The target is a globin domain-containing protein from Tritonibacter mobilis.

Target sequence: MEKIPSGGEKKPRTKVKVLNISSRDIDLLQSSCATAFLKKGVLASAFYNKLFEIEPAYVNKFSNINKQKIMFEAMLAYCISGITSGYKVEALTARLRSYHMHLEISDIDIANARSALMYALGSVLGEDFHSDLKQAWDAAFSSVSEALRS

Starting binder sequence: MEEEEEESEESKADRKLKLFLRLIDRYFNDDDDDYWSEPLQRMARAVFNGEADDEMLEEVEEVV

Here is the predicted structure of the unmutated complex.
Amino acid sequence: MEKIPSGGEKKPRTKVKVLNISSRDIDLLQSSCATAFLKKGVLASAFYNKLFEIEPAYVNKFSNINKQKIMFEAMLAYCISGITSGYKVEALTARLRSYHMHLEISDIDIANARSALMYALGSVLGEDFHSDLKQAWDAAFSSVSEALRS
Amino acid sequence: MEEEEEESEESKADRKLKLFLRLIDRYFNDDDDDYWSEPLQRMARAVFNGEADDEMLEEVEEVV
Repeated sequence: MEKIPSGGEKKPRTKVKVLNISSRDIDLLQSSCATAFLKKGVLASAFYNKLFEIEPAYVNKFSNINKQKIMFEAMLAYCISGITSGYKVEALTARLRSYHMHLEISDIDIANARSALMYALGSVLGEDFHSDLKQAWDAAFSSVSEALRS
Repeated sequence: MEEEEEESEESKADRKLKLFLRLIDRYFNDDDDDYWSEPLQRMARAVFNGEADDEMLEEVEEVV
């Protein structure tokens, strides 16, 4: 039958510029982080509360929710730090995999996580979560989720 | 003339990301959650606040 068509790009150069995340989007991400994470654990709690409302079965995937909340903030900070330093998202996710931090995530899991994150940001930022800021966070999420799936 | 080699922006960013991942790995795998959670959370907060890279690296490197 037919053969696999892929050309396979195995090792992206880590020194290469970030994909299509604009400098404006990067500024919006950075400036909103101080407010979004101002109160310790609040964004993470909002995220997981919403995630479990969307799909209650996720409760069975986490034996220690407090640890998961700390891991959520840490992984988000890792991604933000890399993106704002000019790293390609693929390089950031490859590093995660080398430390066994790779998440096995389905397309529906990605959609649920996106919805929970946008809800949590809106909850914490309130009226400051205007459309430009939502677009910046959504672009970053899309870049990370795309890299995780490849 | 003697020159001090200054760590490049790429090298400093790389060291920061490696340290971050080491803390995440320790927190994920080590039984002493309380010991590792504090430096990990401090580093995350420093990133979110846009604090100076040198301060962040030094404070966390003391733990690791």

All structures and outcomes described here are computed predictions, and none has been measured.

## Round 1: positions 13 and 41

The binder receives A to R at position 13 and Q to P at position 41, and is predicted to bind far worse. Originally, A13 in its first helix grazes target S85 and Y87, while Q41 in its second helix hydrogen-bonds to target K40 and rests against I70. The edited binder cannot be placed reliably, so its contacts are unknown. Proline may disrupt the second helix, though arginine could also contribute. The starting design remains the template, the best design so far, on which new edits are made.

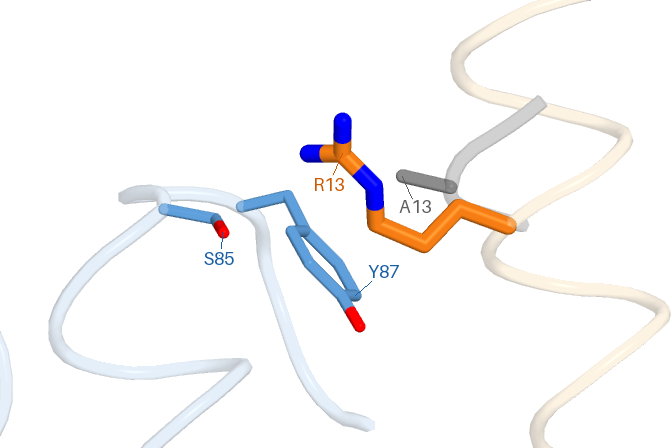
A to R at binder position 13, with the old side chain in gray, the new one in orange, and target S85 and Y87 in blue. Throughout, dashed lines are the polar contacts of just the one model drawn; a bond that most other predictions lack is treated as absent in the text.

## Round 2: positions 37 and 48

Editing S to Q at position 37 and F to I at position 48 brings a predicted gain. Both lie in the second helix. Q37 settles against target I70, which serine only brushed. I48 keeps phenylalanine's contacts with target C33, F37 and A77, loses E73, and meets A34 through packing in place of a backbone hydrogen bond.

Elsewhere, binder F28 gains target Y99 and binder L21 loses target L96. Binder D14 now leans on target Y87, giving up a backbone hydrogen bond to it and a salt bridge to R95. Glutamine's reach or isoleucine's fit on a nonpolar patch could explain the gain. Both edits enter the template.

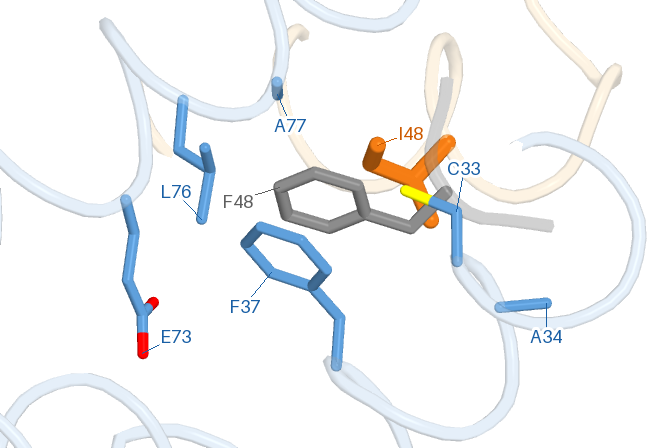
F to I at binder position 48, with target C33, A34, F37, E73, L76 and A77.

## Round 3: positions 20 and 27

With F to L at position 20 and Y to H at position 27, the design is expected to be a weaker binder. In the first helix, L20 retains target A77 and Y78 but not A74, while H27 preserves tyrosine's contacts with target K67, I70 and M71. Binder I24 also loses target Y78. The smaller side chains may fill this surface less completely, a cost apparently not offset by new second-helix contacts with target N64, I70 and I80.

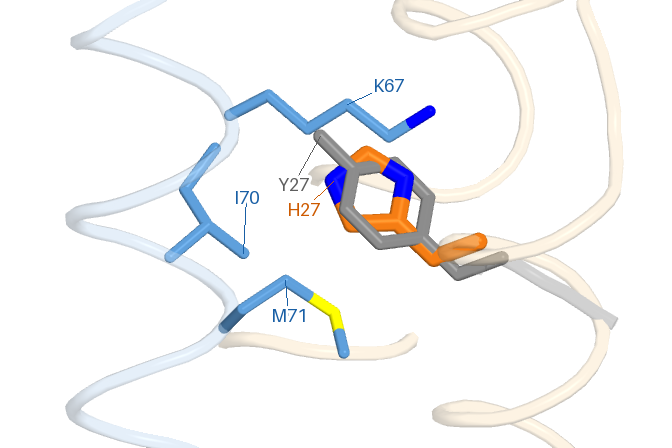
Y to H at binder position 27, with target K67, I70 and M71.

## Round 4: positions 14 and 41

Changing D to I at position 14 and Q to V at position 41 leaves predicted binding about the same. Binder I14 still lies against target Y87 but lacks aspartate's hydrogen bond. Binder V41 contacts target K40 in place of I70, and binder R45 gains a hydrogen bond to the backbone of target L38. Neither original polar side chain appears essential, although opposing effects could cancel. The template is unchanged.

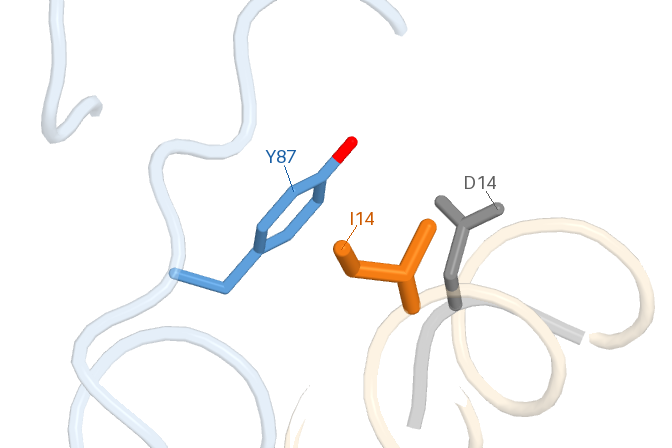
D to I at binder position 14, with target Y87.

## Round 5: positions 21 and 28

The pair L to M at position 21 and F to P at position 28 is disfavored by the calculation. Methionine touches target Y78 and R95 just as leucine does. Proline keeps target M71 but loses the phenyl ring's contact with Y99. That loss, together with proline's poor fit in a helix, makes position 28 the likelier cause, though the edits are not tested apart.

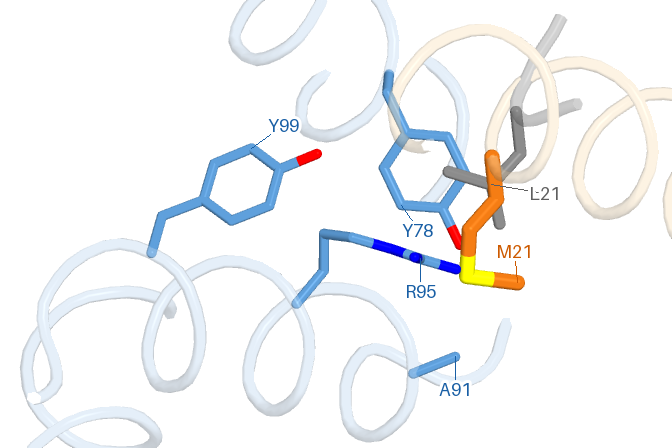
L to M at binder position 21, with target Y78, A91, R95 and Y99.

## Round 6: positions 41 and 48

The edits Q to K at position 41 and I to V at position 48 make no appreciable difference to the prediction. Lysine takes over glutamine's contact with target I70, and valine covers target C33, A34, F37 and A77 as isoleucine does. This patch seems to accept either branched hydrophobic residue. Neither edit is carried forward.

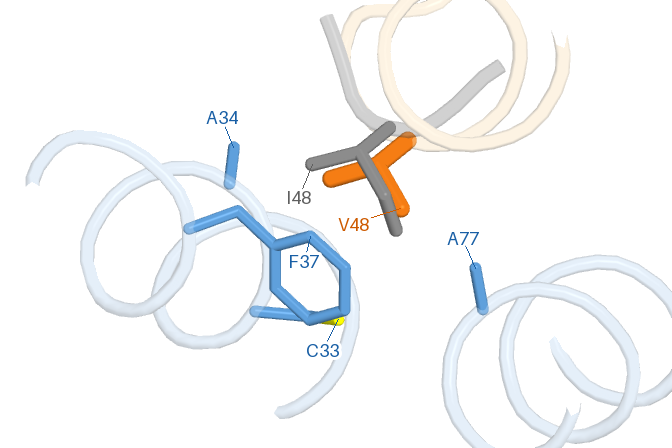
I to V at binder position 48, with target C33, A34, F37 and A77.

## Round 7: positions 21 and 37

Introducing L to D at position 21 and Q to Y at position 37 gives a predicted loss. Binder D21 stays against target Y78 and R95 and adds a salt bridge to the latter. Binder Y37 keeps target I70, but binder Q41 loses it. The salt bridge may not repay the cost of partly burying a carboxylate, or the bulky tyrosine may displace its neighbor.

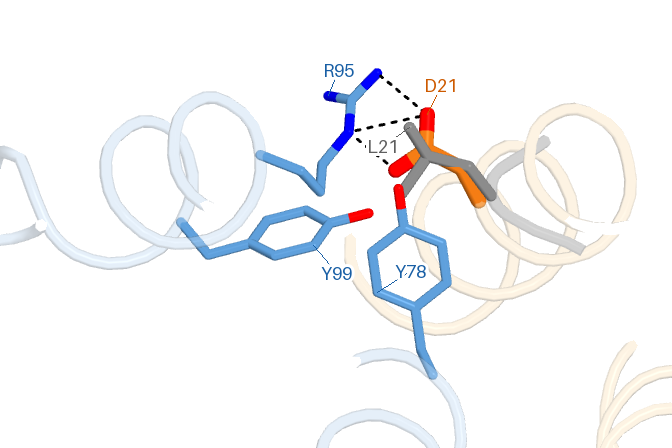
L to D at binder position 21, with target Y78, R95 and Y99.

## Round 8: positions 33 and 43

After D to P at position 33 and M to L at position 43, the design is expected to be a much weaker binder. D33, in the binder's second helix, lies against target K67 and forms a salt bridge with it. Proline has no persistent target contact, and neither does either residue at position 43.

Binder Y27 loses its backbone hydrogen bond to target K67, binder I24 loses target Y78, and binder D14 and L21 recover contacts seen in the starting design. These scattered changes suggest a shift in how the helices sit, which either edit might cause, so the lost salt bridge need not be the explanation.

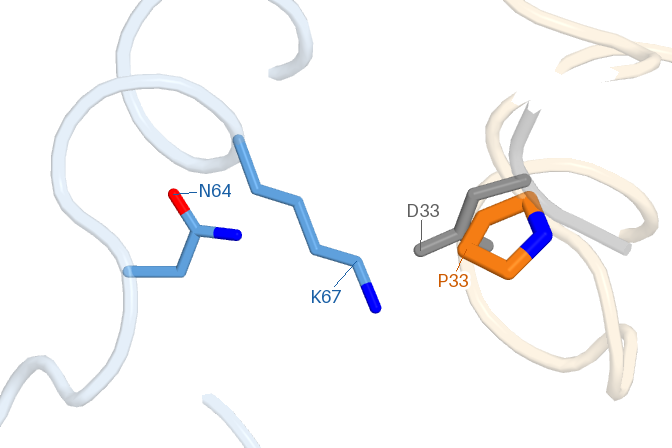
D to P at binder position 33, with target N64 and K67.

## Round 9: positions 14 and 47

A design with D to E at position 14 and V to A at position 47 is predicted to bind worse. Glutamate remains against target Y87 without the hydrogen bond. Valine lightly touches target A77 and S81, and alanine only S81. Since round 4 loses the same hydrogen bond without evident cost, reduced hydrophobic bulk at position 47 is a plausible cause.

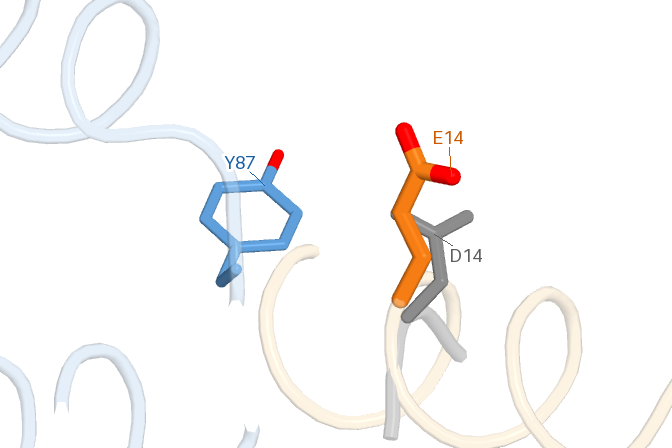
D to E at binder position 14, with target Y87.

## Round 10: positions 21 and 29

The pair L to G at position 21 and N to Y at position 29 is favored by the calculation. Glycine gives up leucine's packing with target Y78 and R95 and makes a backbone hydrogen bond to R95. Tyrosine reaches target Y99, whereas asparagine had no lasting contact. Binder D14 loses its hydrogen bond to target Y87.

Removing a side chain may let the helix approach more closely, and the added ring may extend the aromatic interface, but their shares cannot be separated. Both edits join Q37 and I48 in the template.

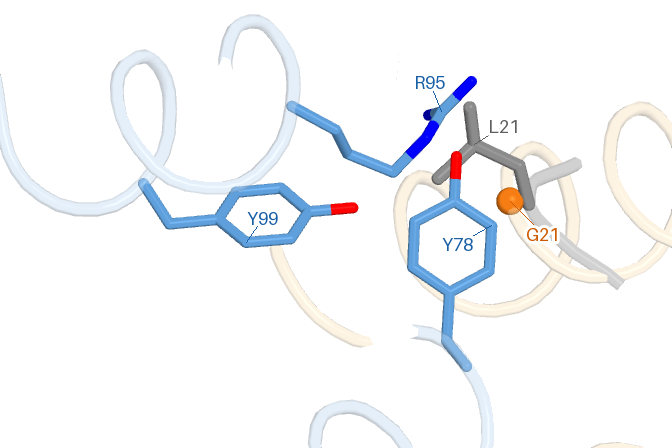
L to G at binder position 21, with target Y78, R95 and Y99.

## Round 11: positions 13 and 17

Editing A to M at position 13 and L to A at position 17 produces a predicted loss. Position 13 only skims target S85 with either residue. Binder L17 spans target Y78, S81, G82 and Y87, of which alanine retains just Y87, and binder F20 loses target A74. The result probably reflects the space that leucine leaves unfilled.

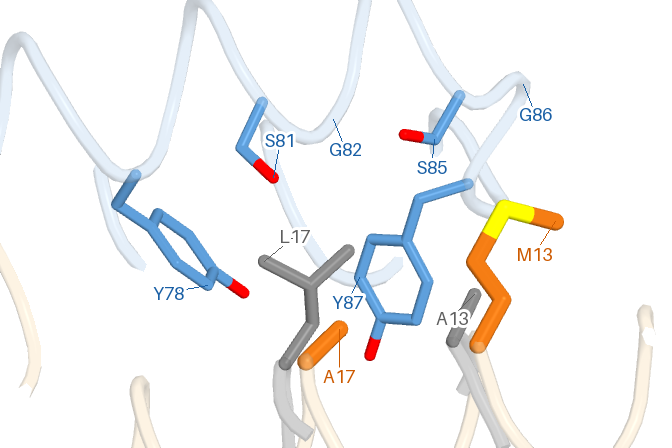
L to A at binder position 17 and A to M at position 13, with target Y78, S81, G82, S85, G86 and Y87.

## Round 12: positions 13 and 49

With A to Q at position 13 and N to A at position 49, predicted binding is essentially unchanged. Glutamine, like alanine, only brushes target S85, and position 49 loses a marginal contact with target A34. Both binder positions appear peripheral, and the template stays as it is.

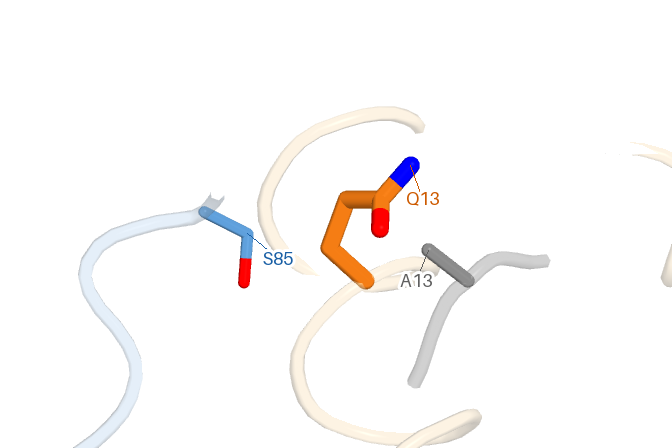
A to Q at binder position 13, with target S85.

## Round 13: positions 22 and 33

Combining R to A at position 22 with D to P at position 33 is neutral in the calculation. Position 22 grazes target R95 before and after. Proline again removes the packing and salt bridge with target K67, while the backbone hydrogen bond to K67 passes from binder Y27 to F28.

The salt bridge thus seems dispensable in this template. The large loss in round 8 may owe more to position 43, though the templates differ. Neither edit is kept.

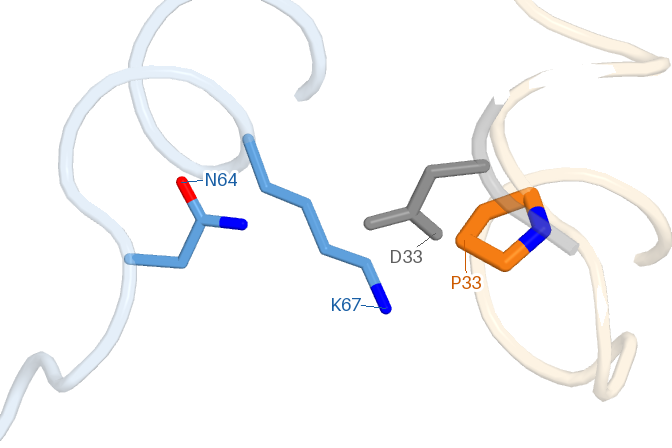
D to P at binder position 33, with target N64 and K67.

## Round 14: positions 22 and 41

The edits R to F at position 22 and Q to D at position 41 lead to a large predicted loss. Phenylalanine, like arginine, scarcely meets target R95. Aspartate trades contact with target I70 for a salt bridge to K40. Binder D33 loses its packing with target K67 and binder I48 loses target C33, although binder D14 and F28 gain hydrogen bonds. Aspartate is a poor helix former and may unsettle the second helix, but the contacts do not clearly account for so large an effect.

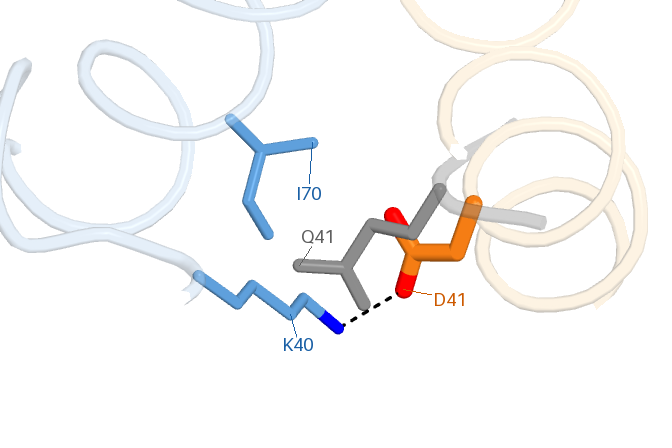
Q to D at binder position 41, with target K40 and I70.

## Round 15: positions 17 and 40

Changing L to P at position 17 and L to F at position 40 is strongly disfavored by the calculation. Proline keeps target Y87 but loses Y78, S81 and G82. Phenylalanine adds target I70 and M71 to leucine's contact with A74, and binder F28 gains a backbone hydrogen bond to target K67. Proline vacates the same site as alanine in round 11 and may also distort the first helix. The larger ring at position 40 could be crowding the interface as well.

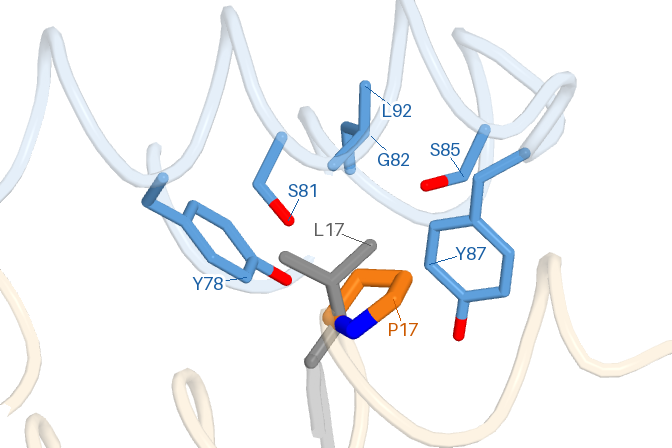
L to P at binder position 17, with target Y78, S81, G82, S85, Y87 and L92.

## Round 16: positions 24 and 25

Given I to A at position 24 and D to E at position 25, the design is predicted to bind much worse. Binder I24 nestles among target M71, A74, M75, Y78 and Y99, whereas alanine makes only glancing contact with M71, M75 and Y99. Glutamate preserves aspartate's salt bridge to target R95 and backbone hydrogen bond to Y99, but loses a further hydrogen bond to Y99. Emptying the hydrophobic site is probably the main cost, with a possible contribution from position 25.

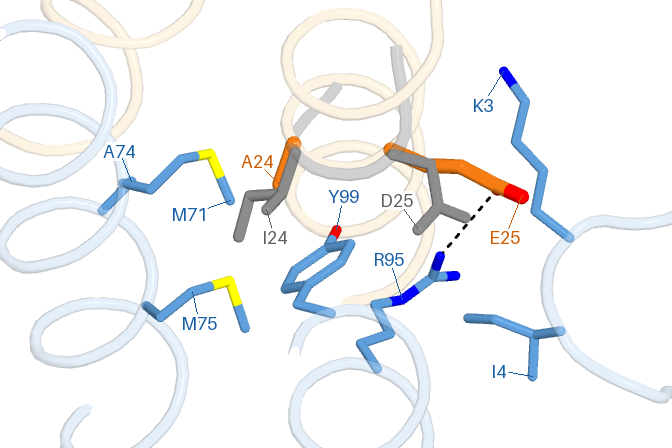
I to A at binder position 24 and D to E at position 25, with target residues including M71, A74, M75, R95 and Y99.

## Round 17: positions 17 and 40

Together, L to M at position 17 and L to K at position 40 cause a large predicted loss. Methionine maintains the contacts with target Y78, S81, G82 and Y87. Lysine loses target A74 and finds no stable partner. Binder F20 also loses target A74, binder Q41 loses target I70, and binder Y27 loses its backbone hydrogen bond to target K67. A charge at the nonpolar position 40 is the likelier source of this disturbance, though methionine is not tested alone.

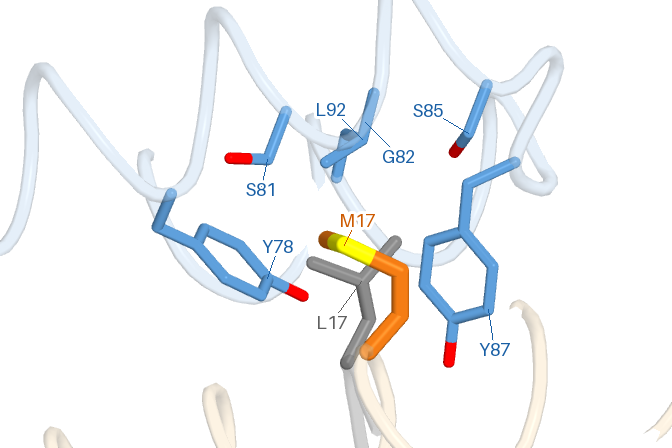
L to M at binder position 17, with target Y78, S81, G82, S85, Y87 and L92.

## The final design and what the predictions favor

The best design overall is the template from round 10, carrying G21, Y29, Q37 and I48. It is predicted to bind better than the starting design, and its interface is modelled with confidence.

Final binder sequence: MEEEEEESEESKADRKLKLFGRLIDRYFYDDDDDYWQEPLQRMARAVINGEADDEMLEEVEEVV

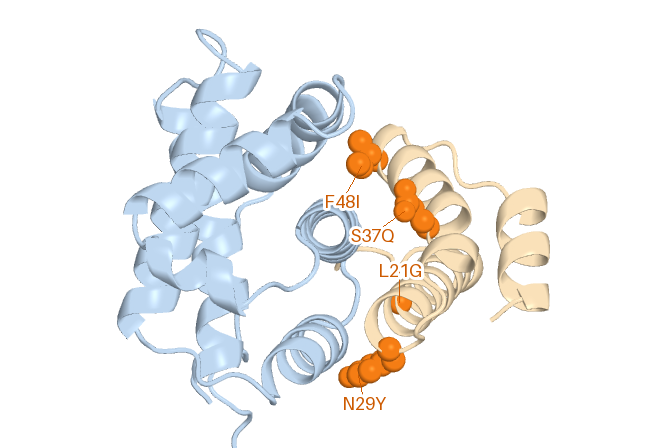
The final complex, with the target in pale blue, the binder in pale orange, and side chains that differ from the start as orange spheres.

Because the edits come in pairs, preferences at single positions remain inferences. The predictions chiefly favor a hydrophobic face on the binder's first helix. Leucine at position 17 fills the site between target Y78 and Y87, and isoleucine at 24 fills the one around target M71, M75 and Y99. Aromatic residues at 20, 27 and 28 cover the adjoining surface. Glycine at 21 with tyrosine at 29 is favored as a pair, and aspartate at 25 supplies polar bonds to target R95 and Y99.

On the second helix, the predictions favor leucine at 40 against target A74, and glutamine at 37 beside target I70 together with isoleucine or valine at 48 near target F37. Binder M43 and V47 seem worth retaining despite little direct contact, while positions 13, 14, 22, 33, 41 and 49 each tolerate some substitutions.

The predictions argue against shrinking the hydrophobic side chains at 17, 20 and 24, placing lysine at 40 or aspartate at 21 or 41, and putting proline at 17, 28 or 41. On this target, they favor filled nonpolar sites and intact helices over added salt bridges.